The binding site on the sulfur carrier protein FdhD from Anaeromyxobacter sp. poses a mixed chemical problem. Acidic and basic side chains lie close together among leucines, valines and prolines, across helices, strands and loops. A binder has to cover the nonpolar surface while accommodating charges of both signs.

Target sequence: METSLRRAAAPAGAVAERTVLRNGGTVRDAVAVEEPLEIRVDGDRLATTMRTPGADGDLALGFLFAEGIISGVEDVGTVIHCGRPGEEGYGNVMDVRSAAGMRIDPERILEGRRFVPVSAACGVCGRLSIDHLMERIRTLPAGEPVAPALVAAGMEILARSQPVFERTGGLHAAVLVGRDGAPIASAEDVGRHNAVDKVVGAALRAGRVGPRAAAGPAPALLAVSGRAGFEIVQKAAAAGVPVIASVSAPSSLAVDLARAAGVTLCGFVRGERMNVYANGERLGLTGP

Starting binder, a 64-residue minibinder: MNLDVDLSELTPRQREVAKGDINNYREVTKKYEEGHPFYKMALENIKDLLRIIAKVKEKRKERQ

Computed backbone of the complex, before any changes:
Amino acid sequence: METSLRRAAAPAGAVAERTVLRNGGTVRDAVAVEEPLEIRVDGDRLATTMRTPGADGDLALGFLFAEGIISGVEDVGTVIHCGRPGEEGYGNVMDVRSAAGMRIDPERILEGRRFVPVSAACGVCGRLSIDHLMERIRTLPAGEPVAPALVAAGMEILARSQPVFERTGGLHAAVLVGRDGAPIASAEDVGRHNAVDKVVGAALRAGRVGPRAAAGPAPALLAVSGRAGFEIVQKAAAAGVPVIASVSAPSSLAVDLARAAGVTLCGFVRGERMNVYANGERLGLTGP
Amino acid sequence: MNLDVDLSELTPRQREVAKGDINNYREVTKKYEEGHPFYKMALENIKDLLRIIAKVKEKRKERQ
Repeated sequence: METSLRRAAAPAGAVAERTVLRNGGTVRDAVAVEEPLEIRVDGDRLATTMRTPGADGDLALGFLFAEGIISGVEDVGTVIHCGRPGEEGYGNVMDVRSAAGMRIDPERILEGRRFVPVSAACGVCGRLSIDHLMERIRTLPAGEPVAPALVAAGMEILARSQPVFERTGGLHAAVLVGRDGAPIASAEDVGRHNAVDKVVGAALRAGRVGPRAAAGPAPALLAVSGRAGFEIVQKAAAAGVPVIASVSAPSSLAVDLARAAGVTLCGFVRGERMNVYANGERLGLTGP
Repeated sequence: MNLDVDLSELTPRQREVAKGDINNYREVTKKYEEGHPFYKMALENIKDLLRIIAKVKEKRKERQ
């Protein structure tokens, strides 16, 4: 029995049709949309990322939070799309404005600038050394245990939270799950780090992440459909999320960062079967 | 393109980020001709970087 009756609908603008060749003929086929999103802070361009439209405000907030540019939603006044209908870039520019009486720290803005994708494809752009990443990453305490059953349940939620992927096969997904096992947010994007920013941003707005978070059970799990690279670990640690679960393998740097940050890192997760690369004690296991 | 920017008042980390951005945009302007959309985008990003650097310098003066 398929559960599509309760699945989230694909965001408007997330899917496009293209004429393609298939088995000697032409057909219309669905593909995921990939378009630039320019993120501005107080009117100044900060970053451009290639993303799937939908939840752009959450993406911007999650990005700024993980980079340390904002400390929480209380630093933010408005999060709006800029431009006018018909102008170049309409719908693809997001401006995050400081709250009244606040100024988002320009030193953090400078330090958080991301490489323009037009000239390079790397996630870090070579600006941070490994030693710097280790010094900067938030360290999480051992905290309360997280049951492997919660990890399994979260991966089930992830599997059901991919409406654009089901139509296209071309997106990454992320789900943030609370200690009560309930989903906090889910998102899809062509970029795996963007999907994570979207769920963290949604959790920030919902009062579930951040220094004043009090709106419900704390986040326990970040489940991702793609590879858990170091950026995923950094974003989870910044958001106080103690467990990451991925369908596939992590990178060596992701393992090192997870161990340093006190983040439990699970890969090749299928049900309760998984490889645990870091901090398995949180799951009731012994070892690395 | 000449991107000689005065970074002397920035911290070592801020200087590293700024140099990385400047180098990346310089490479874009070498790869594409003037008038190309990517060339124009690189120039706009440089202008924004310079504006952010100016804000950092102004903030540091206010703290001294």

None of these binders was made or assayed, and every structure and binding outcome is a computed prediction.

## Mutant 1: R13D/D48E

In the binder's first helix, R13 formed a salt bridge with target E111 and a hydrogen bond with H132, close to the like-charged R136. In its second helix, D48 paired with target R45 and lay near target D44.

Carrying R13D/D48E, the binder was predicted to bind worse than the starting design. Its placement on the target was too uncertain to read new contacts. An aspartate facing target E111 could have replaced attraction with repulsion, but the two substitutions could not be separated. Both were dropped.

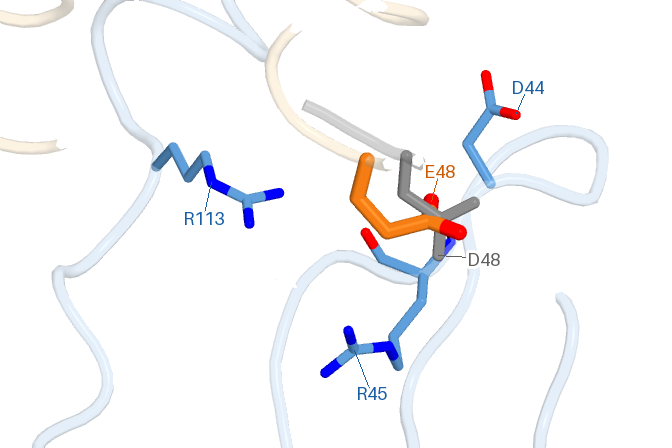
D48E is shown with target D44, R45 and R113, with the old side chain in gray, the new one in orange and target residues in blue. Throughout, dashed lines are the polar contacts of just the one model drawn; the text counts only contacts that most of the models share.

## Mutant 2: Q14R/I52M

Binder Q14, in the first helix, hydrogen-bonded to target E107 and E111 and lay against L110. Binder I52, in the second, nestled among target D44, I109, L110 and R113.

With Q14R/I52M, binding was expected to be far weaker, and the starting design stayed. No reliable bound arrangement emerged. Arginine may have fitted poorly despite the neighboring acids, or flexible methionine may have filled the space less well than branched isoleucine.

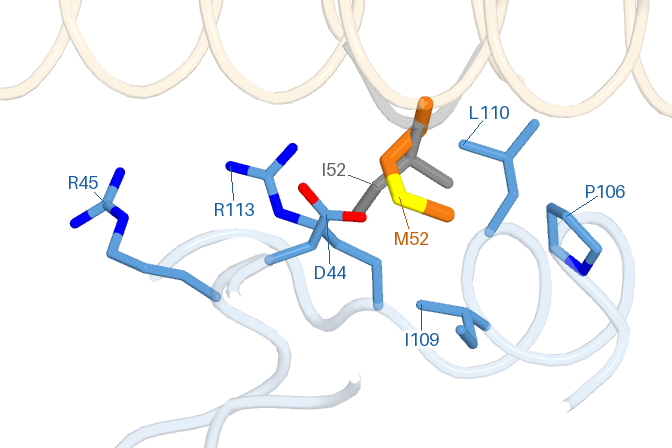
I52M is shown among target D44, R45, P106, I109, L110 and R113.

## Mutant 3: N24R/E44Y

Binder N24 rested on F115 in a target loop, while binder E44, in the second helix, formed a salt bridge with target R45.

The prediction for N24R/E44Y was reduced binding, so neither was kept. The model again gave no dependable placement. Tyrosine could not preserve the charge pair, a plausible cost, though the longer arginine might also have interfered.

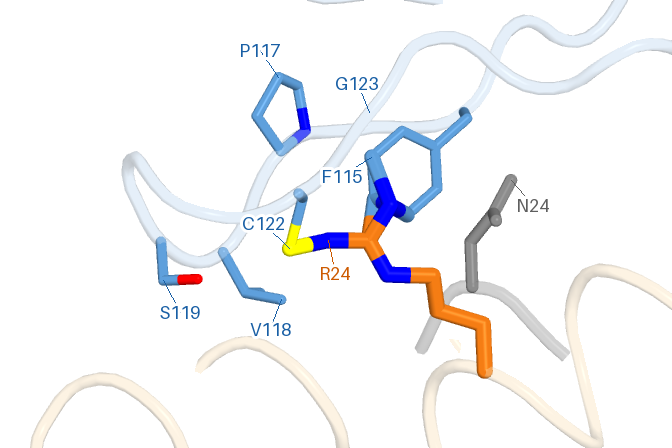
N24R is shown near target F115, P117, V118, S119, C122 and G123.

## Mutant 4: K59W

Binder K59, late in the second helix, made salt bridges with target D105 and E107 and touched P106.

There was reason to expect much stronger binding from K59W, which became the best design so far. The tryptophan lay against target R103, D105 and P106 and hydrogen-bonded to D105. Elsewhere, binder R13 gained a salt bridge with target E135, and binder Q14 lost its hydrogen bond to target E111. Exposed salt bridges often contribute little because water competes for them, so a broad ring covering proline and arginine was probably worth more here.

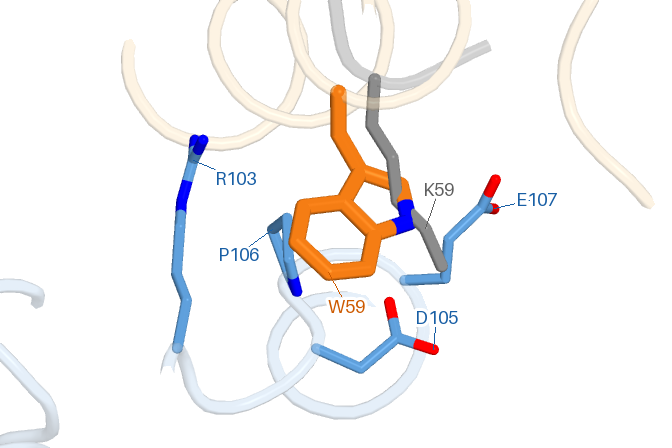
K59W is shown with target R103, D105, P106 and E107.

## Mutant 5: R60Q

Next along that helix, binder R60 lay against target E107 and formed a salt bridge with it.

R60Q was predicted to lower affinity relative to the best design so far and was discarded. Glutamine still hydrogen-bonded to target E107, and binder Q14 regained its bond to target E111. A neutral partner apparently served E107 less well than a positive one, perhaps especially once the neighboring lysine was gone.

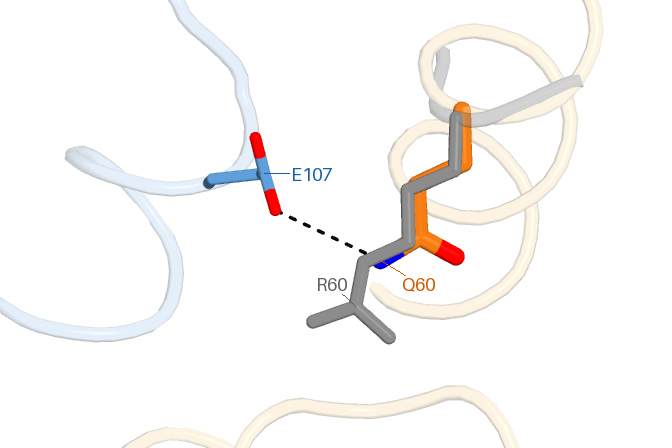
R60Q is shown beside target E107.

## Mutant 6: D21N

Binder D21, in the first helix, formed a salt bridge with target R113.

After D21N, the binder showed a computed loss in affinity, and aspartate was retained. Asparagine kept a hydrogen bond to target R113. Being nearly the same size, it probably gave up the charge attraction without adding any packing in return.

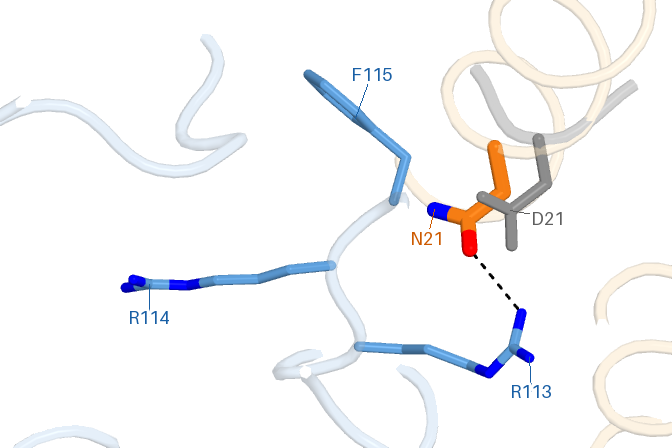
D21N is shown with target R113, R114 and F115.

## Mutant 7: L49F/V56I

Both positions lay in the binder's second helix. L49 touched target R113, and V56 sat against target P106, E107 and L110.

Carrying both substitutions, the binder was predicted to bind worse than the best design so far, which remained the K59W mutant. Binder F49 contacted target L110 instead of R113, while I56 kept the valine's partners. Binder I52 lost contact with target P106. Added bulk around L110 may have disturbed the fit, but neither substitution could be blamed alone.

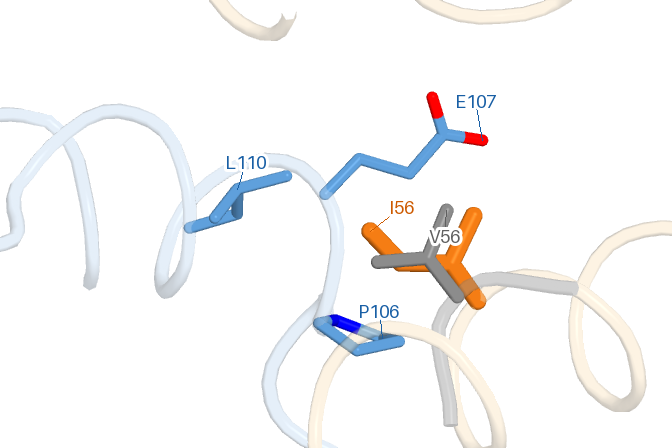
V56I is shown against target P106, E107 and L110.

## Mutant 8: R13Y

Binder R13 now touched target E111, H132 and E135, with a hydrogen bond to H132 and a salt bridge to E135.

With R13Y, the binder was expected to hold the target more strongly, and it became the best design so far. Tyrosine gave up those polar bonds and settled against target E111, L128, S129 and H132. Binder Q14 also recovered its hydrogen bond to target E111. The ring's coverage of leucine and histidine likely outweighed the lost charge pair.

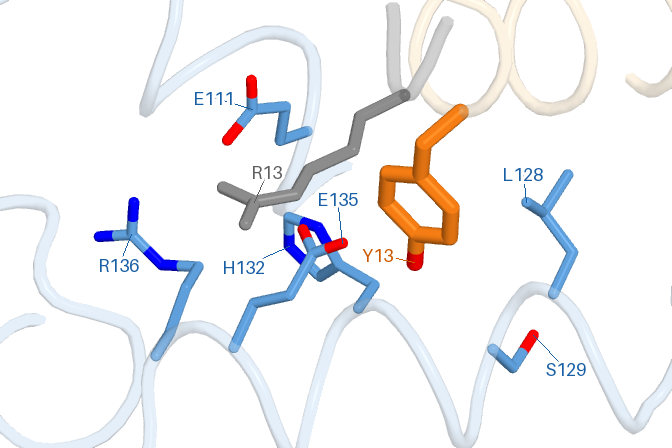
R13Y is shown with target E111, L128, S129, H132, E135 and R136.

## Mutant 9: F38Y/E62F

Toward opposite ends of the binder's second helix, F38 rested on target V118 and E62 formed a salt bridge with target R103.

F38Y/E62F was predicted to reduce binding and was set aside. Neither new ring kept a lasting contact with the target. Giving up both interactions probably explained the decline, although their separate costs were unknown.

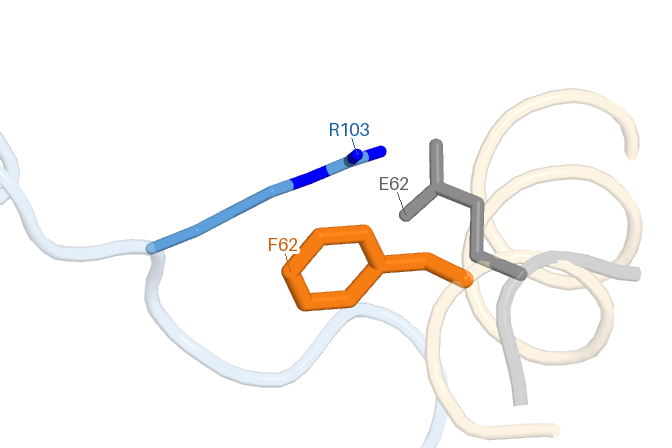
E62F is shown with target R103.

## Mutant 10: P12D/N24A

In the first helix, binder P12 only grazed target L128, and binder N24 now lay against target S119.

The model suggested that P12D/N24A made binding neither appreciably stronger nor weaker, and the pair was not adopted. Binder D12 remained just as marginal at target L128, while binder A24 touched target V118. Both positions seemed to tolerate these changes, though opposing effects could have cancelled.

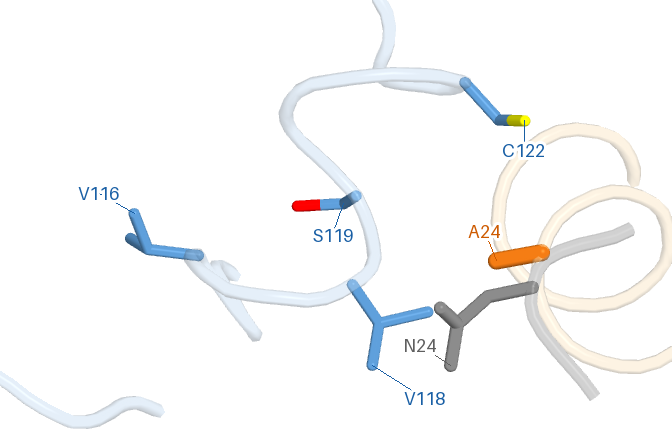
N24A is shown near target V116, V118, S119 and C122.

## Mutant 11: E16L/K55Y

Binder E16, in the first helix, lay on target L128. Binder K55, in the second, paired with target D44 and touched P106.

E16L/K55Y was predicted to leave affinity about the same and was not carried forward. Binder L16 stayed on target L128, and binder Y55 kept the P106 contact while hydrogen-bonding to target R103. Any benefit may have been offset by losing the salt bridge and the contact between binder I52 and target R113.

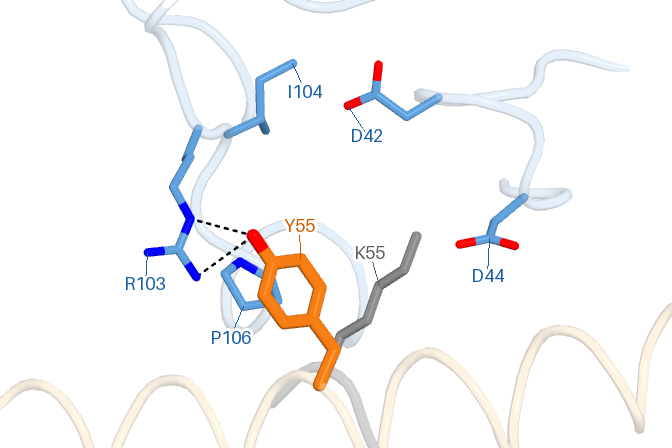
K55Y is shown with target D42, D44, R103, I104 and P106.

## Mutant 12: Y13E

Binder Y13 covered target E111, L128, S129 and H132.

After Y13E, the binder showed a large predicted loss in affinity, so tyrosine stayed. Glutamate touched only target H132, and binder N45 lost a hydrogen bond to target R113. The substitution likely uncovered L128 while bringing negative charge toward target E111, consistent with the earlier mutant containing R13D.

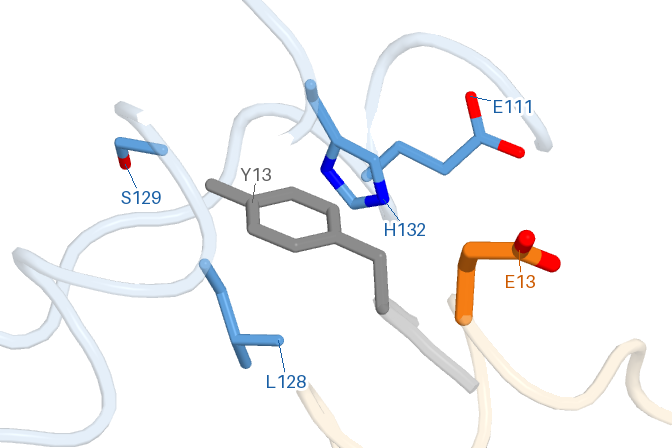
Y13E is shown with target E111, L128, S129 and H132.

## Mutant 13: N45W/V56I

Binder N45, in the second helix, hydrogen-bonded to target R113, including through the backbone, and touched F115. Binder V56 still sat against target P106, E107 and L110.

Carrying N45W/V56I, the binder was predicted to bind better and became the best design so far. Binder W45 kept the backbone hydrogen bond and spread across target R45, L46, A47, R113, R114 and F115. Binder I56 retained the valine's partners. Linking the target's strand to its helix and loop through one large ring was a plausible source of the gain. However, neither substitution was tried alone, and V56I had appeared in mutant 7 with the opposite outcome.

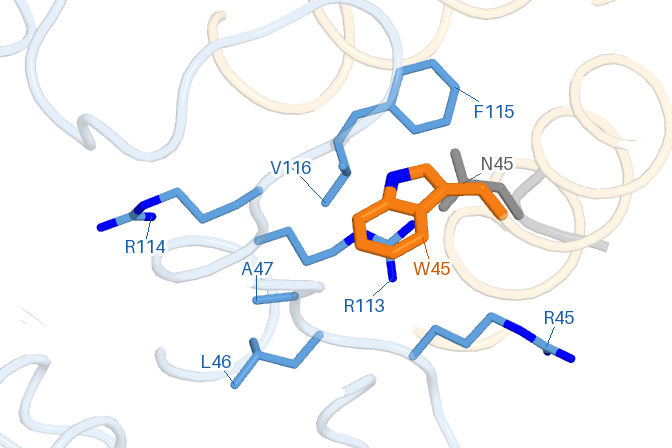
N45W is shown with target R45, L46, A47, R113, R114, F115 and V116.

## Mutant 14: P12Q/D21W

Binder P12 made only glancing contact with target L128, and binder D21 held its salt bridge with target R113.

With P12Q/D21W, binding was expected to be stronger than for the best design so far, and both were kept. Binder Q12 remained peripheral. Binder W21 lay against target R113 and V116 and hydrogen-bonded to the R113 backbone. Nearby, binder V17 reached target R113 and R114, while binder W45 exchanged target F115 for E38. Unlike asparagine, tryptophan offered new packing in return for the lost charge, which may explain the different outcome. A contribution from P12Q could not be excluded.

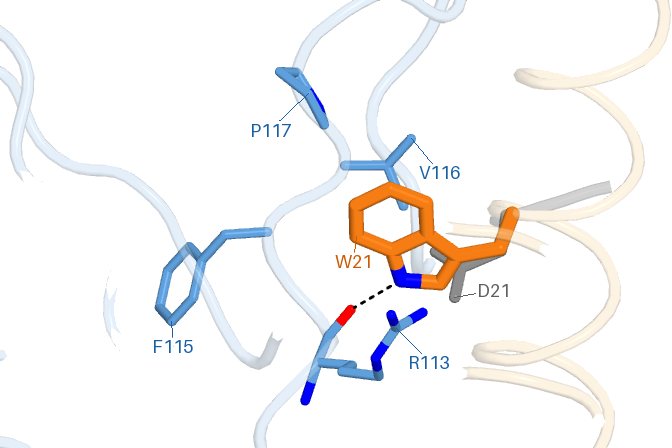
D21W is shown with target R113, F115, V116 and P117.

## The resulting design

The best design overall carried P12Q/R13Y/D21W/N45W/V56I/K59W. It was predicted to bind far better than the starting binder, with a confidently modelled interface.

Final sequence: MNLDVDLSELTQYQREVAKGWINNYREVTKKYEEGHPFYKMALEWIKDLLRIIAKIKEWRKERQ

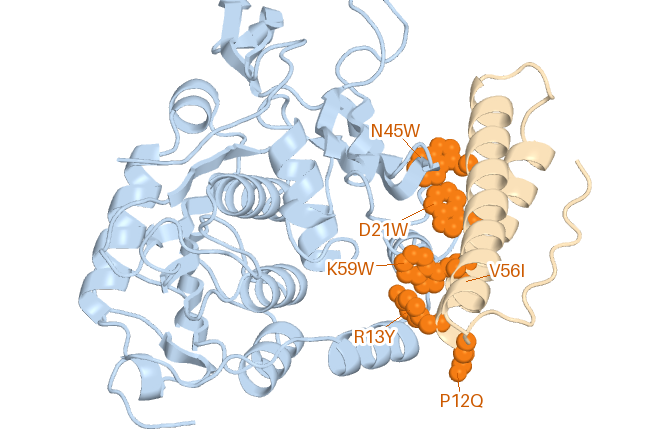
The whole final complex is shown with the target in pale blue, the binder in pale orange and the side chains that differ from the start as orange spheres.

## What the target wants

The predictions favored aromatic side chains where they could lie across the target's surface. The clearest cases, each isolated, were binder W59 over target R103, D105 and P106, and binder Y13 against target L128 and H132. Binder W21 and W45 around target R113 were also favored, though only within paired substitutions.

In the modelled interface, aliphatic binder residues L10, V17, I52 and I56 covered target L110, beside binder Q14 and its hydrogen bonds to target E107 and E111. The predictions favored keeping a positive charge at binder position 60 for target E107. Binder E44 and D48 paired with target R45, binder R51 and K55 with target D44, and binder E62 with target R103, although none was probed alone. Binder positions 12, 16, 24 and 55 appeared to allow some variation.

The predictions argued against an acid at binder position 13 and against neutralizing position 21 without adding packing. Nor was an aromatic ring enough in itself: mutants with new rings at binder positions 38 and 62, 44, or 49 were all predicted to bind less well.